# Exploring a minibinder's interface with TonB

The target is the C-terminal domain of Helicobacter pylori TonB. Its binding site spans a helix carrying Leu3, Met4 and Gln7, a strand running from His78 to Pro82, and a neighboring patch around Leu30 and Lys48.

Target sequence: EFLMKIQTAISSKNRYPKMAQIRGIEGEVLVSFTINADGSVTDIKVVKSNTTDILNHAALEAIKSAAHLFPKPDETVHLKIPIAYSLKED

Starting 72-residue binder: DELSAEEILERARAAFRRIEEVLGIKLAADPENEDFELVAARRLSEDTYFVAVRYRDVSDGKRYIMLFTIEN

In silico complex, binder last:
Amino acid sequence: EFLMKIQTAISSKNRYPKMAQIRGIEGEVLVSFTINADGSVTDIKVVKSNTTDILNHAALEAIKSAAHLFPKPDETVHLKIPIAYSLKED
Amino acid sequence: DELSAEEILERARAAFRRIEEVLGIKLAADPENEDFELVAARRLSEDTYFVAVRYRDVSDGKRYIMLFTIEN
């Protein structure tokens, strides 16, 4: 439940930048952050990325924007979350 | 059909290894070991699951939780 709320919050704030879509830029970004027991979110950073800074920044912004929606954990939690950006063709 | 806990864990290990491969990074020393643990799973749709795994990261020796979606 707690972990699902984190995933939901990030998904709700994650945006695929329009310029990246236009340029066909895709990839995966691994983001790291810490949710402290007091509710603060610290150490938000890109651990590794196989794409460009436009998507790296989008992934970081998704975490920063979602942080106020995260529930408080019982104890400090360290997370690493892969965020994938891909274009669908119909 | 619903996946068993063992099947979900096996798929989570595979997805975790795929993330390491795609990004060219080593995260866990041995994801088939007691330091790799399925801590949450929820079926999102007929063919997708939300999963959370806890593992010990080789970079700093700390325990991290990784969240991702796997497909059936």

Every structure and outcome here is computed, and none has been measured. Each candidate modifies the running best, initially the starting binder. Below, target residues are identified as such; all others are the binder's.

## p.Ile19Phe + p.Arg63Thr + p.Tyr64Thr + p.Ile65Tyr

What does redistributing aromatic side chains do?

Result: The candidate scores level with the start and is set aside. Thr64 loses tyrosine's contact with target His78, while Tyr65 adds target Val77. Position 65 retains its backbone hydrogen bonds to the target strand.

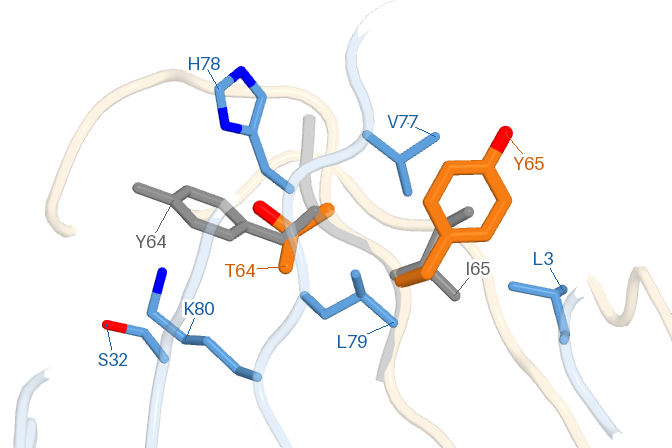
p.Ile65Tyr + p.Tyr64Thr, with old side chains gray, new ones orange, and target residues, including Val77 to Lys80, blue. Each close-up shows one of several predicted models, with close polar atoms joined by dashes; the text follows the consensus of the predictions, so the two can differ.

## p.Ala40Glu + p.Lys62Arg + p.Tyr64Trp + p.Ile70Val

How do these mostly larger strand residues fare?

Result: They outperform the start in silico and are carried forward. Ala40 only grazes target Leu3, whereas Glu40 hydrogen-bonds to the backbone of target Glu1, Leu3 and Met4. A carboxylate plausibly suits the free backbone NH groups at the start of that helix. Trp64 extends tyrosine's reach to target Ser32, and Arg62 sits more firmly than lysine against target His78. Position 70 makes no lasting contact, and no substitution can be credited alone.

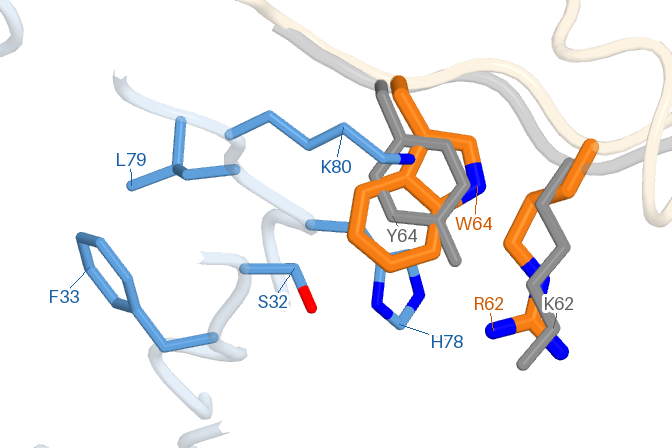
p.Tyr64Trp + p.Lys62Arg beside target Ser32, His78, Leu79 and Lys80.

## p.Phe68His

What if a more polar ring occupies position 68?

Result: Predicted stability is about the same, so Phe68 stays. Phenylalanine rests against target Pro82, while histidine only brushes it and target Gln7, suggesting that this packing is dispensable.

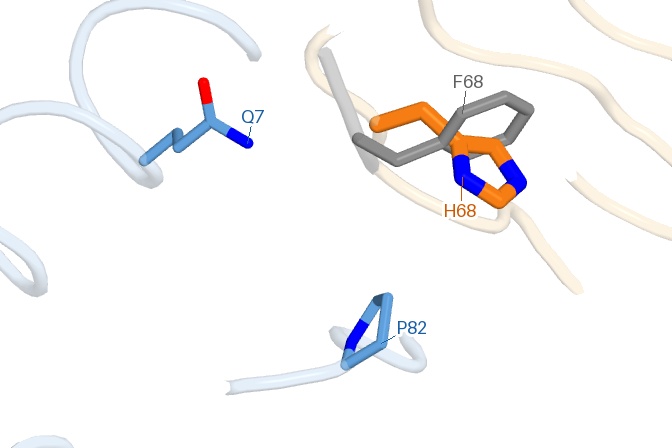
p.Phe68His with target Gln7 and Pro82.

## p.Glu40Ser

How does serine compare at the target helix?

Result: It ties with the running best, which keeps Glu40. Serine gives up glutamate's wider backbone network but still hydrogen-bonds to target Glu1, so a small polar group may suffice.

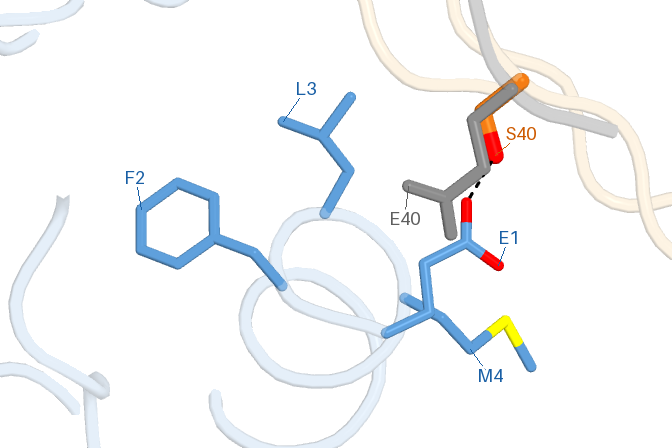
p.Glu40Ser beside target Glu1 to Met4.

## p.Arg42Leu + p.Leu67Glu

What follows from removing a charge on the binder's first strand and adding one on its third?

Result: The pair scores about the same and is not kept. Leu42 touches target Met4 as arginine does. Glu67 lies against target Leu79 and Ile81 but loses target Leu3, Ile6 and the backbone bond to target Lys80. The contacts don't explain why this costs so little.

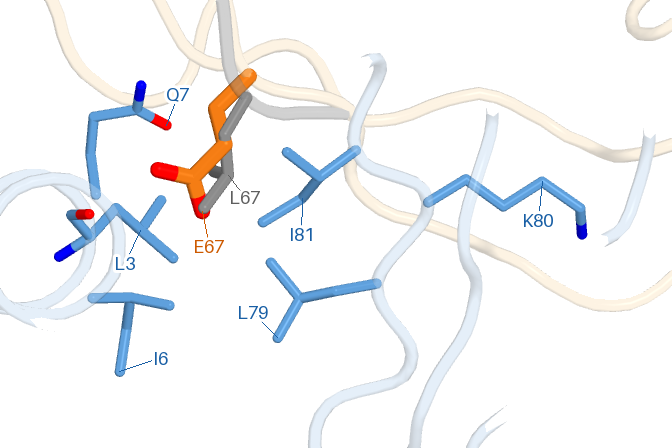
p.Leu67Glu among target Leu3, Ile6, Leu79 and Ile81.

## p.Leu23Asn + p.Leu27Phe + p.Arg63Glu + p.Phe68Ser

Can polar contacts replace hydrophobic ones?

Result: This candidate scores below the running best and is dropped. Leu23, on the binder's helix, spreads across target Glu28, Leu30 and Lys48 to Asn50. Asn23 only hydrogen-bonds to target Glu28 and touches target Lys48. Ser68 trades target Pro82 for a backbone hydrogen bond with target Gln7. Lost hydrophobic coverage may outweigh Phe27's added contact with target Lys80.

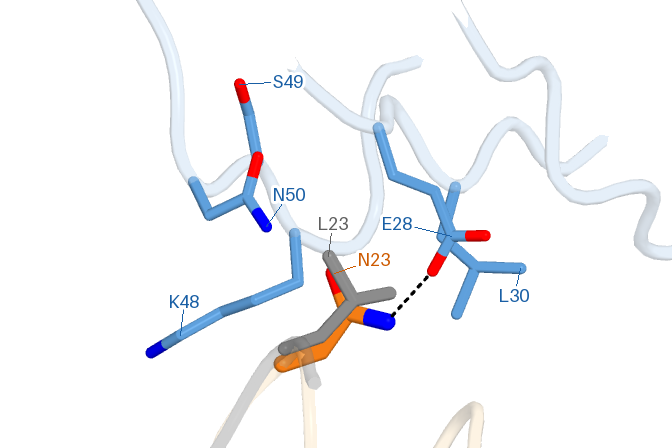
p.Leu23Asn with target Glu28, Leu30 and Lys48 to Asn50.

## p.Ala15Gly

Does removing a methyl group from the binder's helix matter?

Result: The substitution is predicted to stabilize the complex slightly and joins the running best. Neither residue steadily touches the target. Leu67 gains a contact with target Ile81, but that also appears in tied candidates, leaving the gain unexplained.

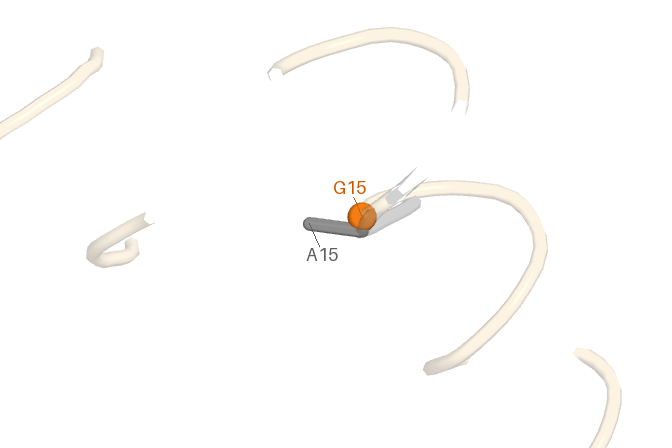
p.Ala15Gly, with no target residue near enough to draw.

## p.Ser4Thr + p.Ile8Val + p.Arg18Glu + p.Val22Thr

What about changes in and before that helix?

Result: Performance in silico is essentially unchanged, and none is retained. Positions 4, 8 and 18 have no persistent target contact. Thr22 preserves valine's backbone hydrogen bond to target Asn50 and also meets target Glu28.

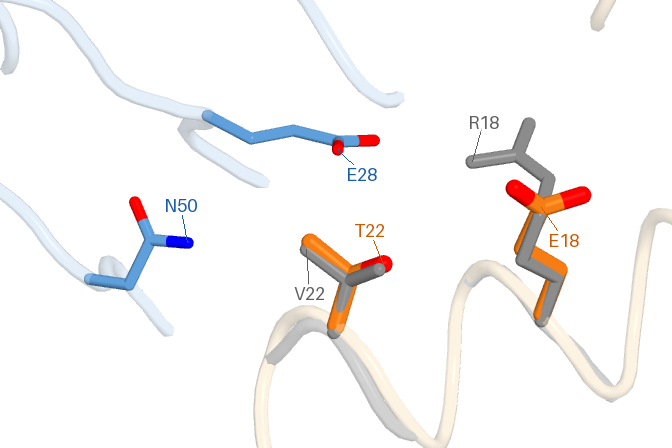
p.Val22Thr + p.Arg18Glu with target Glu28 and Asn50.

## p.Glu21Lys + p.Leu23Ile

How do a charge reversal and a leucine isomer compare?

Result: They match the running best without replacing it. Position 21 stays off the interface. Ile23 covers much of leucine's patch, adding target Val29 and Lys48 while losing target Asn50, so a similar hydrophobic shape seems acceptable.

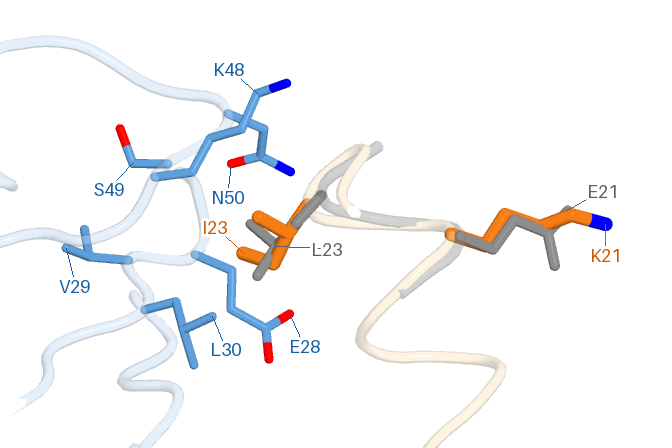
p.Leu23Ile + p.Glu21Lys with target Glu28 to Leu30 and Lys48 to Asn50.

## p.Val22Thr + p.Ile25Val + p.Glu34Pro + p.Val39Leu

What happens when position 25 shrinks and position 39 grows?

Result: The candidate scores about even and is set aside. Leu39 turns valine's glancing contact with target Leu3 into firmer packing, but Glu40 loses its bonds to the backbone of target Leu3 and Met4, possibly offsetting that. Thr22 and Val25 preserve existing contacts, and Pro34 makes none.

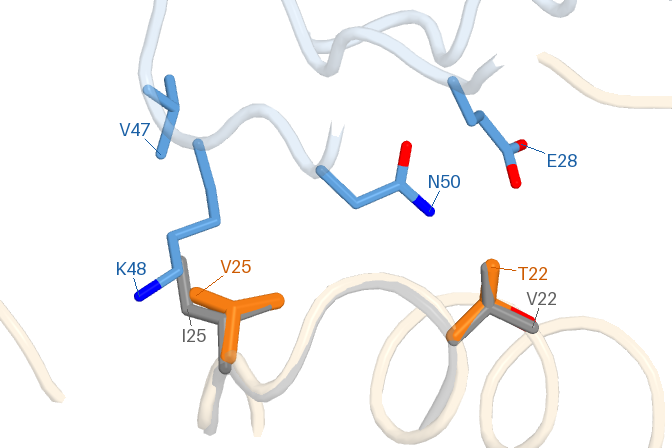
p.Val22Thr + p.Ile25Val near target Glu28, Val47, Lys48 and Asn50.

## p.Val22Thr + p.Arg42Val

Does length matter at position 42?

Result: Predicted stability hardly moves, and the running best stands. Val42 still meets target Met4, although Leu44 no longer does, and Thr22 keeps its backbone bond. As with leucine earlier, arginine's charge appears unnecessary.

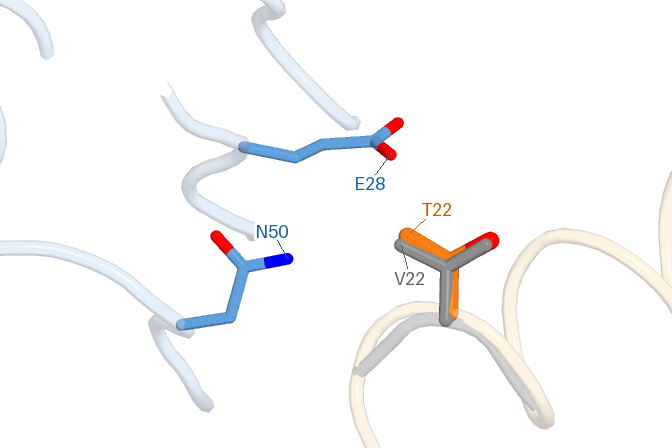
p.Val22Thr beside target Glu28 and Asn50.

## p.Val22Thr + p.Pro31Val + p.Glu37Gln + p.Val39Leu

How do Thr22 and Leu39 behave in different company?

Result: This set scores slightly above the running best, and all four are carried forward. Leu39 again settles against target Leu3, while Glu40 loses its packing there. Thr22 keeps the backbone bond to target Asn50. Positions 31 and 37 lack steady target contacts before and after, so the source of the gain is uncertain.

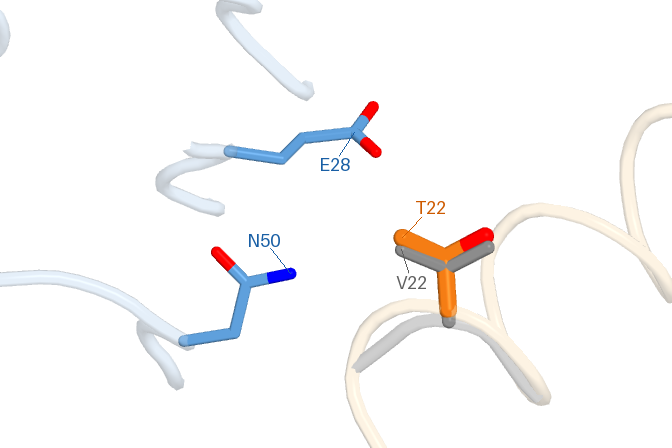
p.Val22Thr with target Glu28 and Asn50.

## p.Ile25Trp + p.Leu27His + p.Leu39Phe + p.Leu67Asp

What if rings and an acid replace aliphatic side chains?

Result: The combination is predicted to destabilize the complex greatly and is dropped. Asp67 retains only target Ile81, losing target Leu3, Ile6 and Leu79 and the backbone pairing with target Lys80. In the loop, Trp25 leaves target Lys48 for target Leu30 and Lys80, which position 27 no longer reaches. Phe39 still touches target Leu3. Since Glu67 is tolerated earlier, charge alone is an unlikely explanation; aspartate's poor fit to strands and the altered loop may both contribute.

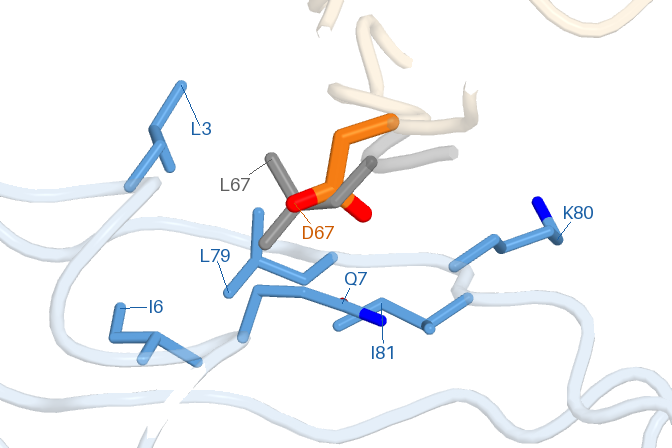
p.Leu67Asp among target Leu3, Ile6 and Leu79 to Ile81.

## p.Leu23Phe + p.Ile25Val + p.Glu40Ala + p.Trp64Tyr

What comes of resizing positions 23 and 25 while restoring two starting residues?

Result: The candidate underperforms the running best in silico and is not kept. Ala40 loses glutamate's hold on the target helix, and Tyr64 falls short of target Ser32. Phe23 reaches more widely than leucine and Val25 still meets target Lys48, but Thr22 and Gly24 lose their backbone bonds to the target. Any of these losses could matter.

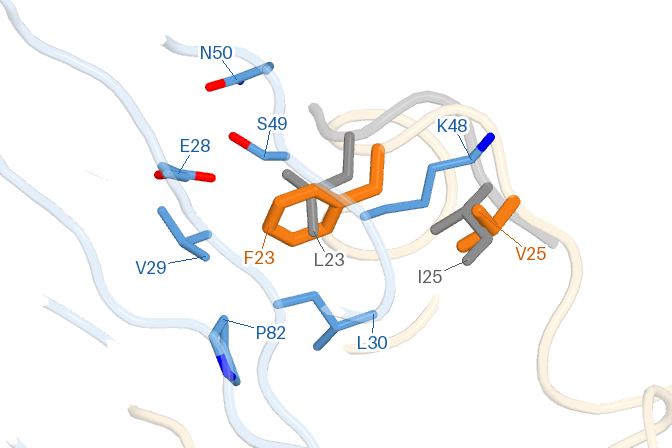
p.Leu23Phe + p.Ile25Val with target Glu28, Leu30, Lys48, Asn50 and Pro82.

## p.Ala5Arg + p.Met66Leu

How do a helix arginine and a strand leucine perform?

Result: Together they score slightly above the running best and are adopted. Arg5, like alanine, has no steady target contact. Leu66 keeps methionine's contact with target Lys80 but not target Pro82, and Glu40 regains packing against target Leu3. These shifts don't clearly explain the improvement.

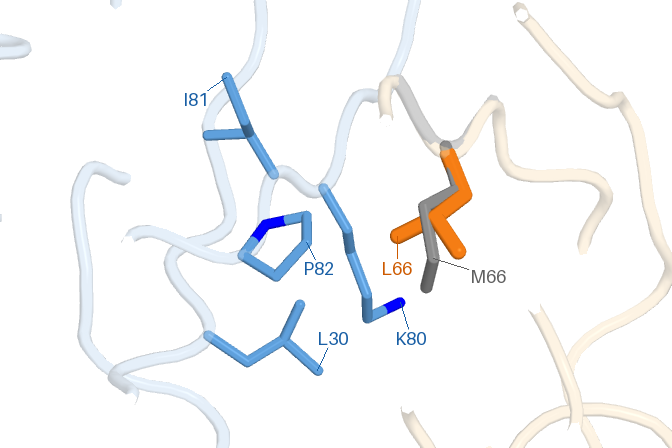
p.Met66Leu near target Leu30 and Lys80 to Pro82.

## The resulting design

The overall best carries p.Ala5Arg + p.Ala15Gly + p.Val22Thr + p.Pro31Val + p.Glu37Gln + p.Val39Leu + p.Ala40Glu + p.Lys62Arg + p.Tyr64Trp + p.Met66Leu + p.Ile70Val. It scores far above the start, with a confidently predicted interface.

Final sequence: DELSREEILERARAGFRRIEETLGIKLAADVENEDFQLLEARRLSEDTYFVAVRYRDVSDGRRWILLFTVEN

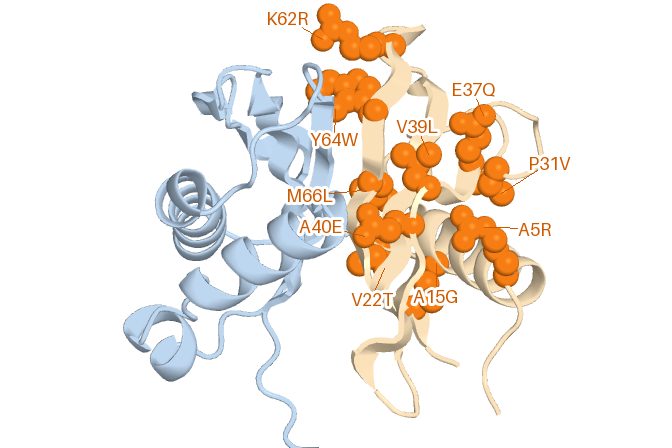
The final complex, with the target pale blue, the binder pale orange and side chains that differ from the start as orange spheres.

## What TonB wants from a binder

The predictions favor a binder strand paired with the target's, using the backbones of Ile65 and Leu67 to meet target His78 and Lys80. Hydrophobic Leu39, Phe50, Ile65 and Leu67 gather around target Leu3, while Tyr55 and Asp57 give target Lys80 polar partners.

They also favor a hydrogen-bonding residue at position 40, either glutamate or serine, alongside a large aromatic at 64 and arginine at 62, though that benefit appears only as a group. Near target Leu30 and Lys48, the preferred designs have leucine or isoleucine at 23 and aliphatic residues at 25 and 27. Position 42 is permissive.

The patterns to avoid all come from combined substitutions: small polar residues at both 23 and 68, aspartate at 67 with rings at 25 and 27, and phenylalanine at 23 with positions 40 and 64 reverted.